# Editing a nanobody against an ABM domain-containing protein

The target is a bacterial ABM domain-containing protein: MAYTYVWEYLVAPDKVGLFQRGYGPSGEWAELFRRAPGYLRTELHRDLSNPLRFLTVDYWQSRGDWEAFRARFSSEFEELDARGEKLTTRETEIGRFELAE

The starting nanobody, numbered sequentially rather than by an antibody scheme: DVQLVESGGGLVHPGGSLRLSCAASGRTDIVHSMGWFRQAPGKDREFVAAIRLSRGTTYYADSVQGRFTISRDNDKNSVYLQMNSLKPEDTAVYYCAASLTKTPSAKQGDYDYWGRGTQVTVSS

Predicted complex (target, then binder):
Amino acid sequence: MAYTYVWEYLVAPDKVGLFQRGYGPSGEWAELFRRAPGYLRTELHRDLSNPLRFLTVDYWQSRGDWEAFRARFSSEFEELDARGEKLTTRETEIGRFELAE
Amino acid sequence: DVQLVESGGGLVHPGGSLRLSCAASGRTDIVHSMGWFRQAPGKDREFVAAIRLSRGTTYYADSVQGRFTISRDNDKNSVYLQMNSLKPEDTAVYYCAASLTKTPSAKQGDYDYWGRGTQVTVSS
């Protein structure tokens, strides 16, 4: 089952450019994810009503592939997460999804 | 879904110490931050401390800064509040709270799950 999760970010006003570069489909997060089997892609979406609000959507071939990534790349994940938290004022998990059709 | 159970409350003299614990169970994988709030009789619930579970980043109310320490043990799905130099004005029911938001927050509305509370009484 294809597996997807969505995160919401409120970004510090002076960090929007850095955030978009790091969290977009060609950024540092996507580069890390591409090192793992089963990664498909990342999308970055900006709220049309609030230019500081973004959603990331990450796509994996399976939840198992995502769990294997998290186990194998734990240190690299935590390093990027620590740097990314300096760019944001709020980070919220919206949900975890499987392909319905 | 997520259950939170506080413990460690009690009666203590001014200047004393207590350590509160909050154990989370159920869907703990969706909990990204936890915190403590307190409510004295006749008062609104107020923020005490919060912690980002992934890294341990903390945030404190001004009234407890330097006296209270929030910490976590992710293996036990638990957070703790070490309360030192207790004062009579610290007397309250202390509530544990958990959030889907990683960023520690002083806002009650940012918390999705709440415990039933534990009484702390500081009196001579």
């Amino acid at each position: 089952m294809a597996y997807t999760y969505v995160w919401e970010y409120l970004v510090a006003p002076d960090k929007v450019g850095l955030f978009q570069r790091g969290y977009g489909p060609s950024g540092e997060w996507a580069e890390l994810f591409r090192r793992a089997p089963g990664y498909l892609r990342t999308e970055l979406h900006r709220d049309l009503s609030n230019p500081l609000r973004f959603l990331t959507v990450d796509y994996w071939q399976s939840r198992g592939d995502w769990e294997a990534f998290r186990a194998r790349f734990s240190s690299e994940f935590e390093e990027l997460d620590a740097r990314g938290e300096k760019l944001t004022t709020r980070e919220t998990e919206i949900g975890r999804f499987e392909l319905a059709e | 879904d997520v259950q939170l159970v506080e413990s460690g409350g009690g009666l203590v003299h001014p200047g004393g110490s207590l350590r509160l614990s909050c154990a989370a169970s159920g869907r703990t994988d969706i909990v990204h931050s936890m915190g403590w709030f307190r409510q004295a009789p006749g008062k609104d619930r107020e923020f005490v401390a919060a912690i980002r579970l992934s890294r341990g980043t903390t945030y404190y109310a001004d009234s407890v800064q330097g006296r209270f320490t929030i910490s976590r043990d992710n293996d036990k799905n638990s957070v703790y509040l070490q309360m030192n130099s207790l004062k009579p004005e610290d007397t309250a029911v202390y509530y544990c709270a958990a959030s889907l938001t990683k960023t520690p927050s002083a806002k009650q509305g940012d918390y999705d799950y709440w415990g039933r509370g534990t009484q702390v009484t500081v009196s001579s």

All structures and binding changes here are computer predictions, not laboratory measurements.

## The target's strands and helical face

Problem: Is predicted binding to the target worse or better with the binder edit H32W?

Solution: Worse. In the binder's CDR1 loop, H32 rests against target W7 and hydrogen-bonds to target E93, both on strands. The larger tryptophan keeps these interactions and also leans on E93, so the contacts do not explain the decline. H32 stays.

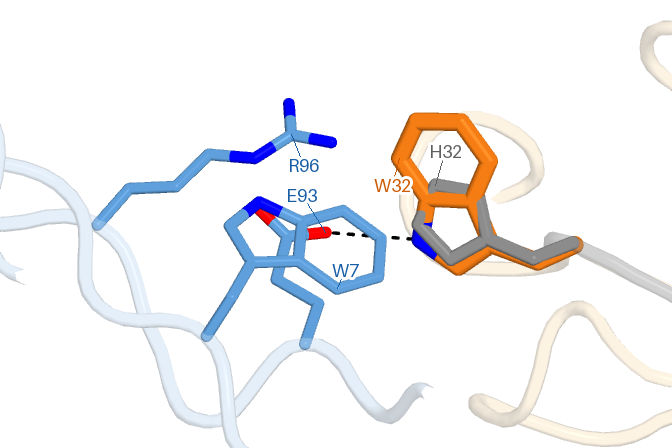
H32W beside target W7, E93 and R96, with the old side chain in gray, the new one in orange and target residues in blue. In every panel, a dashed line is a polar contact in that particular model; the text counts only contacts that most of the models share.

Problem: Does S54H, in CDR2, do anything to binding at all?

Solution: Yes, it is predicted to weaken it. Binder S54 only grazes the target's helical residues E78 and D81, and the histidine variant cannot be placed with confidence. A bulky ring may fit poorly so close to the helix. The serine stays.

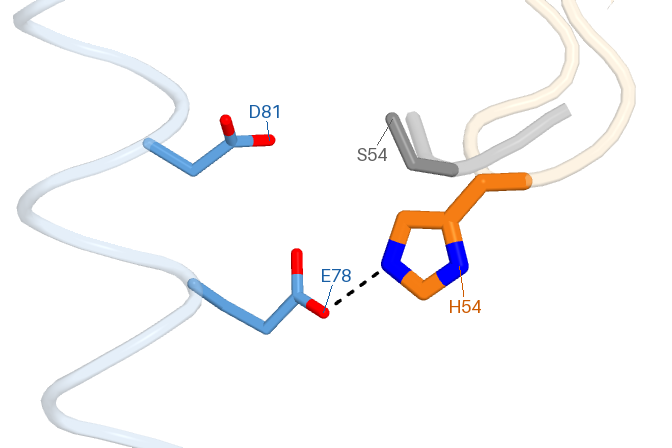
S54H near target E78 and D81.

Problem: T101S/K102R/T103P in CDR3: keep or toss, binding-wise?

Solution: Toss; predicted binding worsens greatly. Binder T101 lies against target R90 and hydrogen-bonds to T92. Binder K102 touches target W7 and E91 and forms a salt bridge with D81, while its backbone and binder T103 both hydrogen-bond to the backbone of target E91. The variant has no reliable pose. Proline, rigid and lacking a backbone NH, could disrupt this pairing, but the step does not isolate it.

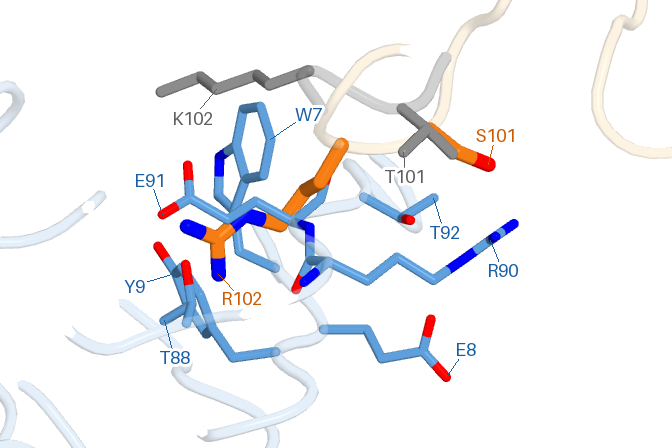
K102R and T101S laid onto the earlier design's pose, near target W7, R90, E91 and T92.

Problem: Is binding worse or better with R52T/R55Y in CDR2?

Solution: Far worse, by prediction. Binder R52 forms salt bridges with target D81, E85 and E91, and binder R55 with target E78, D81 and E85. With both replaced by neutral residues, no convincing complex emerges. Losing positive charge opposite this acidic patch is a likely cause, though the edits cannot be judged separately here.

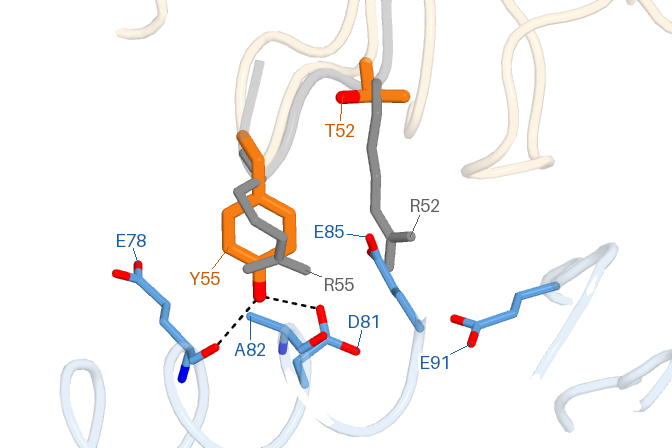
R52T and R55Y facing target E78, D81, A82, E85 and E91.

Problem: Does R52Q/T57Y/T103V, spanning CDR2 and CDR3, change binding at all?

Solution: Yes, it sharply weakens modelled binding. Glutamine lacks the charge behind binder R52's salt bridges. Tyrosine puts a large ring where binder T57 hydrogen-bonds to target E85, and valine removes the hydroxyl of binder T103, beside the backbone of target E91. Any of these could matter, and the variant's placement is too uncertain to say which.

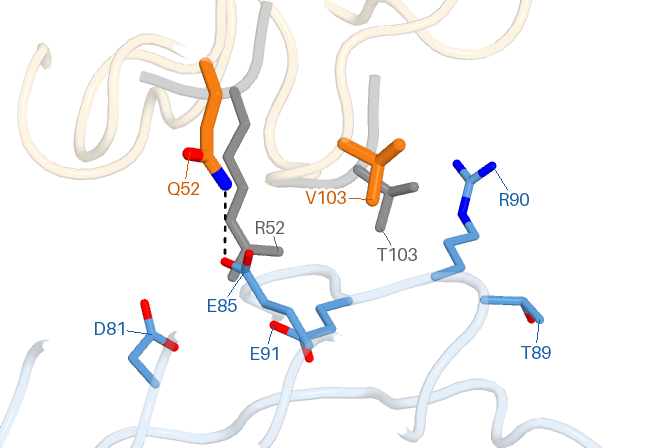
R52Q and T103V with target D81, E85, T89, R90 and E91.

Problem: H32N in CDR1: keep or toss?

Solution: Toss; computed binding worsens. Asparagine preserves the hydrogen bond to target E93 but gives up the contact with target W7, which suggests that a ring is useful here. Elsewhere, binder R52 and T103 lose their links to target E91, and binder R55 no longer presses against target D81, although binder K102 gains a salt bridge to E91. The starting nanobody remains the best design so far.

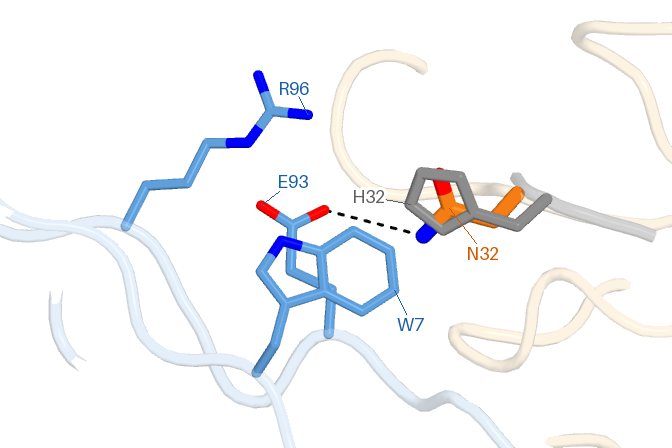
H32N beside target W7, E93 and R96.

## Around target R90 and the acidic patch

Problem: Is binding worse or better with T101S alone, in CDR3?

Solution: Better, the prediction says. Threonine rests on target R90 and hydrogen-bonds to target T92, whereas serine sits against T92 and hydrogen-bonds to the backbone of target E91. Binder D110 also settles against R90. Shedding a methyl group may let the loop meet the strand more comfortably. T101S is carried forward.

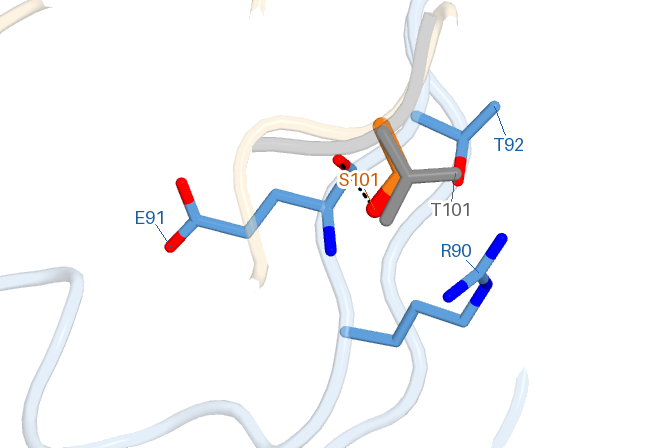
T101S along target R90, E91 and T92.

Problem: Does H32W/R55S, in CDR1 and CDR2, do anything to binding?

Solution: Yes, it is predicted to strengthen it. Binder W32 lies against target W7, without histidine's hydrogen bond to E93. Binder S55 gives up arginine's salt bridges but nestles against target E78, D81 and A82. Binder S54 gains a hydrogen bond to D81, and the binder's framework residue R72 gains a salt bridge to E78. Some CDR3 contacts lapse, including the backbone bond between binder L100 and target E93.

Since H32W alone hurts the starting design, the smaller residue at 55 may be helping its neighbours reach the helix. R55S is never tried alone, however, and T101S is now present too. Both edits are carried forward.

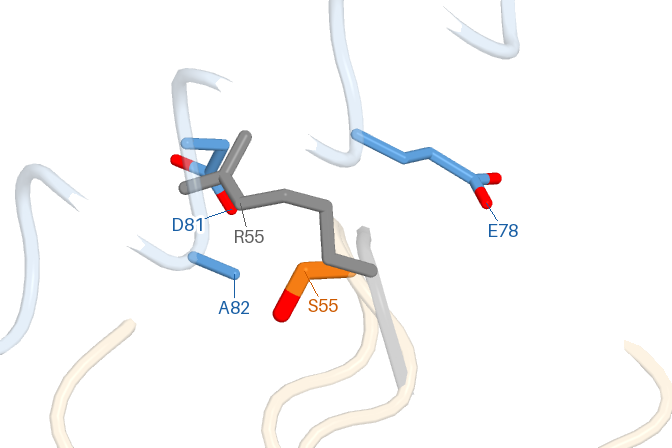
R55S near target E78, D81 and A82, with the old binder laid onto the new pose.

Problem: S101N/K102R/D110E in CDR3: keep or toss, binding-wise?

Solution: Keep; predicted binding improves. Binder N101 retains the hydrogen bond to the backbone of target E91 and touches both R90 and T92. Binder R102 keeps lysine's contacts and adds a salt bridge to target E91. Binder E110 pairs with target R90, whereas D110 has no steady partner by this stage. Longer reach plausibly helps, though no edit can take sole credit. All three join the best design so far.

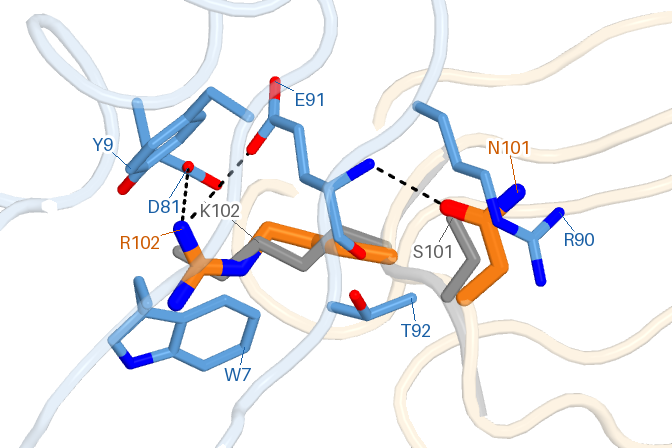
K102R and S101N among target W7, Y9, D81, R90, E91 and T92.

## CDR2 and target D81, E85 and E91

Problem: Is binding worse or better with R52N/T57Y in CDR2?

Solution: Much worse, as modelled. Binder R52 bridges to target D81, E85 and E91, while binder T57 now only brushes target A82 and E85. The variant finds no dependable pose. Short, neutral asparagine is the likelier culprit, although tyrosine's bulk may contribute. Neither edit is kept.

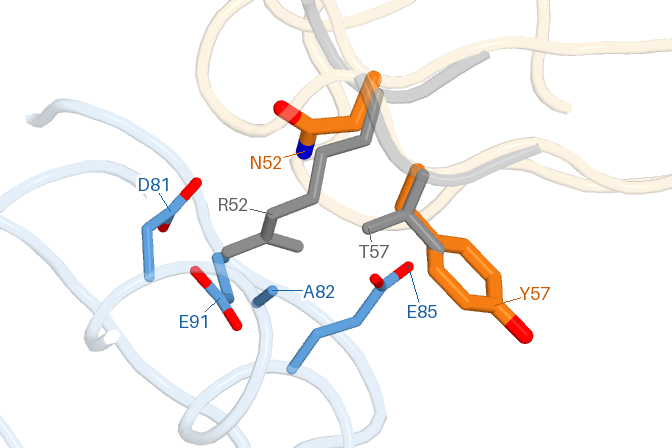
R52N and T57Y laid onto the earlier design's pose, near target D81, A82, E85 and E91.

Problem: Does D29N/R52G/P104L, with an edit in each CDR, affect binding at all?

Solution: Yes, it is expected to weaken it severely. Binder D29 holds target R96 through a salt bridge and a backbone hydrogen bond, and asparagine removes its charge. Glycine deletes the binder's R52 side chain from the acidic patch, while binder P104 has only a glancing contact with target E85 to lose. The lost charges may explain why no clear pose appears, and the edits are dropped.

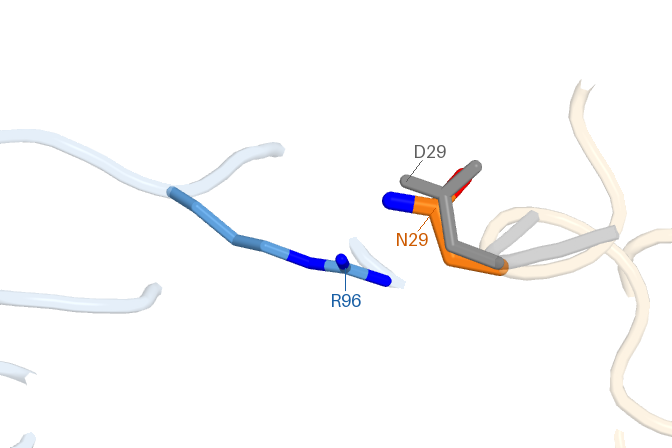
D29N laid onto the earlier design's pose, beside target R96.

Problem: R52A on its own: keep or toss?

Solution: Toss; predicted binding falls steeply. Alanine can neither reach target D81, E85 and E91 nor balance their charge, and the binder is no longer confidently placed. This step isolates binder R52, and suggests that its loss could be enough to account for the earlier combinations that remove it.

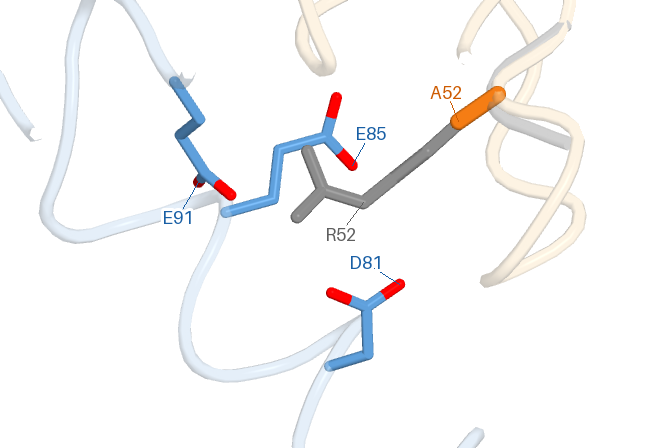
R52A laid onto the earlier design's pose, facing target D81, E85 and E91.

## Around target W7 and the E91 strand

Problem: Is binding worse or better with R102L/T103Y in CDR3?

Solution: Far worse, according to the prediction. Binder R102 lies against target W7 and forms salt bridges with D81 and E91, while binder T103 now merely skims the surface. Leucine offers a nonpolar surface but no charge, which may be the trouble, though the tyrosine could also crowd the strand. There is no trustworthy pose to settle it, and both edits are discarded.

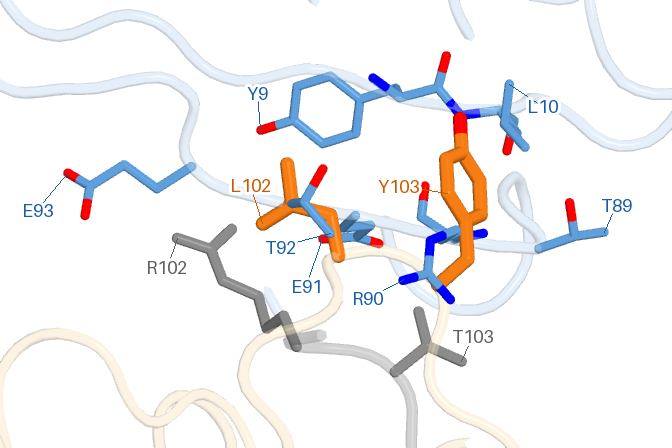
R102L and T103Y laid onto the earlier design's pose, near target Y9, L10 and T89 through E93.

Problem: Does L100R/N101T/R102Y in CDR3 do anything to binding?

Solution: Yes, it greatly weakens computed binding. Binder L100 makes only light contact with target E91 and T92, but binder N101 and R102 both hydrogen-bond to the backbone of E91. Tyrosine cannot reproduce R102's salt bridges, which again points to the charge at 102. With three edits and an uncertain pose, that remains an inference. None is kept.

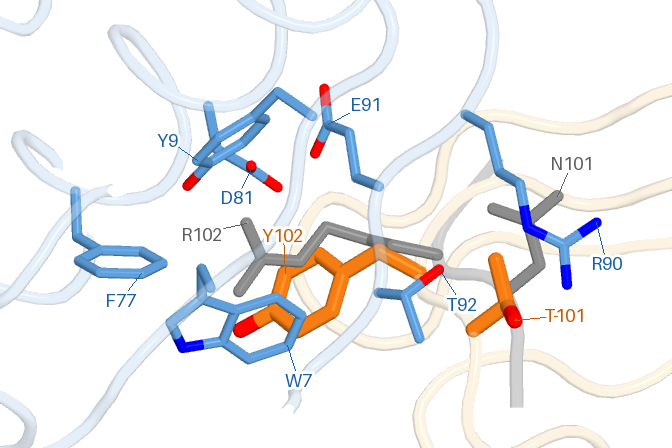
R102Y and N101T among target W7, Y9, F77, D81, R90, E91 and T92.

Problem: W32I in CDR1: keep or toss, binding-wise?

Solution: Toss; modelled binding becomes much worse. Binder W32 rests on target W7, and with isoleucine there the complex cannot be modelled confidently. Hydrophobicity alone seems insufficient. Together with H32N, this suggests that a flat aromatic ring suits W7, with the choice of histidine or tryptophan perhaps depending on the rest of the binder.

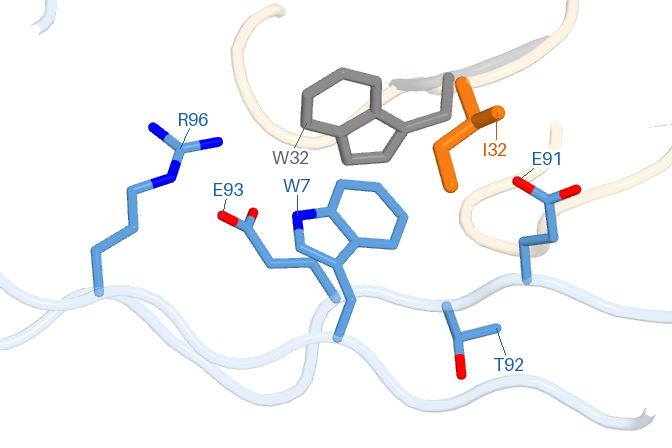
W32I laid onto the earlier design's pose, near target W7, E91, T92, E93 and R96.

Problem: Is binding worse or better with S55G/N101T/P104A, across CDR2 and CDR3?

Solution: It is predicted to be far worse. Binder S55 sits against target D81 and A82, binder N101 lines target R90 through T92, and binder P104 scarcely meets target E85. The variant has no well-defined pose. Adding glycine and removing proline may loosen both loops, and threonine at 101 has already lost to serine, but the causes cannot be separated. The edits are dropped.

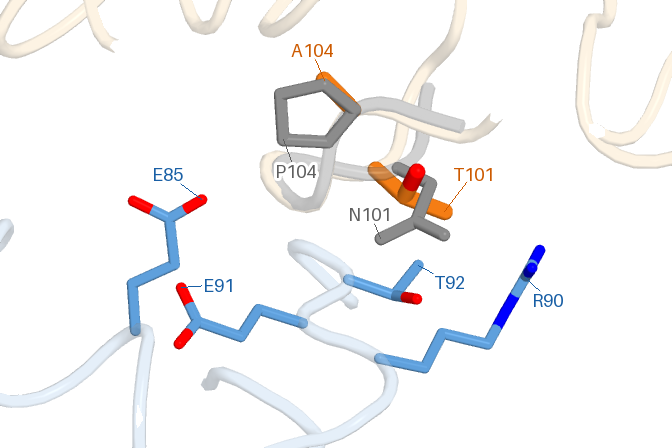
N101T and P104A with target E85, R90, E91 and T92.

## The whole interface

The best design overall carries H32W/R55S/T101N/K102R/D110E. It is predicted to bind far better than the starting nanobody, with a confidently modelled interface.

Its sequence: DVQLVESGGGLVHPGGSLRLSCAASGRTDIVWSMGWFRQAPGKDREFVAAIRLSSGTTYYADSVQGRFTISRDNDKNSVYLQMNSLKPEDTAVYYCAASLNRTPSAKQGEYDYWGRGTQVTVSS

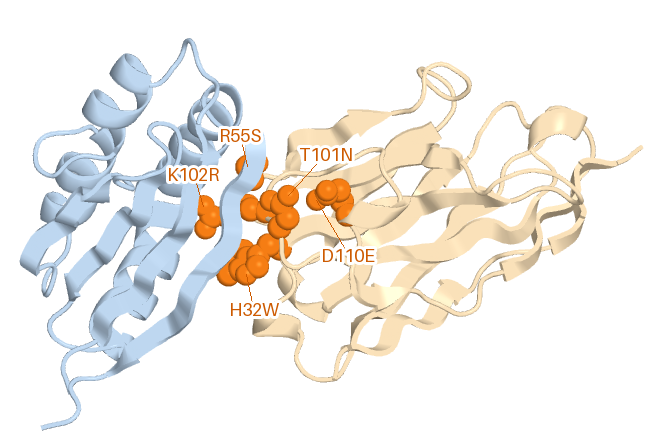
The final complex, with the target in pale blue, the binder in pale orange and side chains that differ from the start as orange spheres.

The predictions favor long, positively charged side chains facing the target's acidic D81, E85 and E91, supplied by binder R52 and R102. The evidence is clearest for R52. They also favor an aromatic ring at binder position 32 against target W7, and small serines at binder positions 54 and 55 beside the helix, where binder R72 reaches target E78.

Along the strand, the favored designs have serine or asparagine at binder position 101, which joins the backbone of position 102 in hydrogen-bonding to target E91. Acidic binder residues D29 and E110 meet target R96 and R90 respectively, though neither is tested alone.

The predictions argue against removing the binder's charge at 52 or 102, losing the ring at 32, or putting histidine at 54. Tyrosine at 57 and replacements of binder T103 or P104 also deserve caution, although they appear only alongside other edits.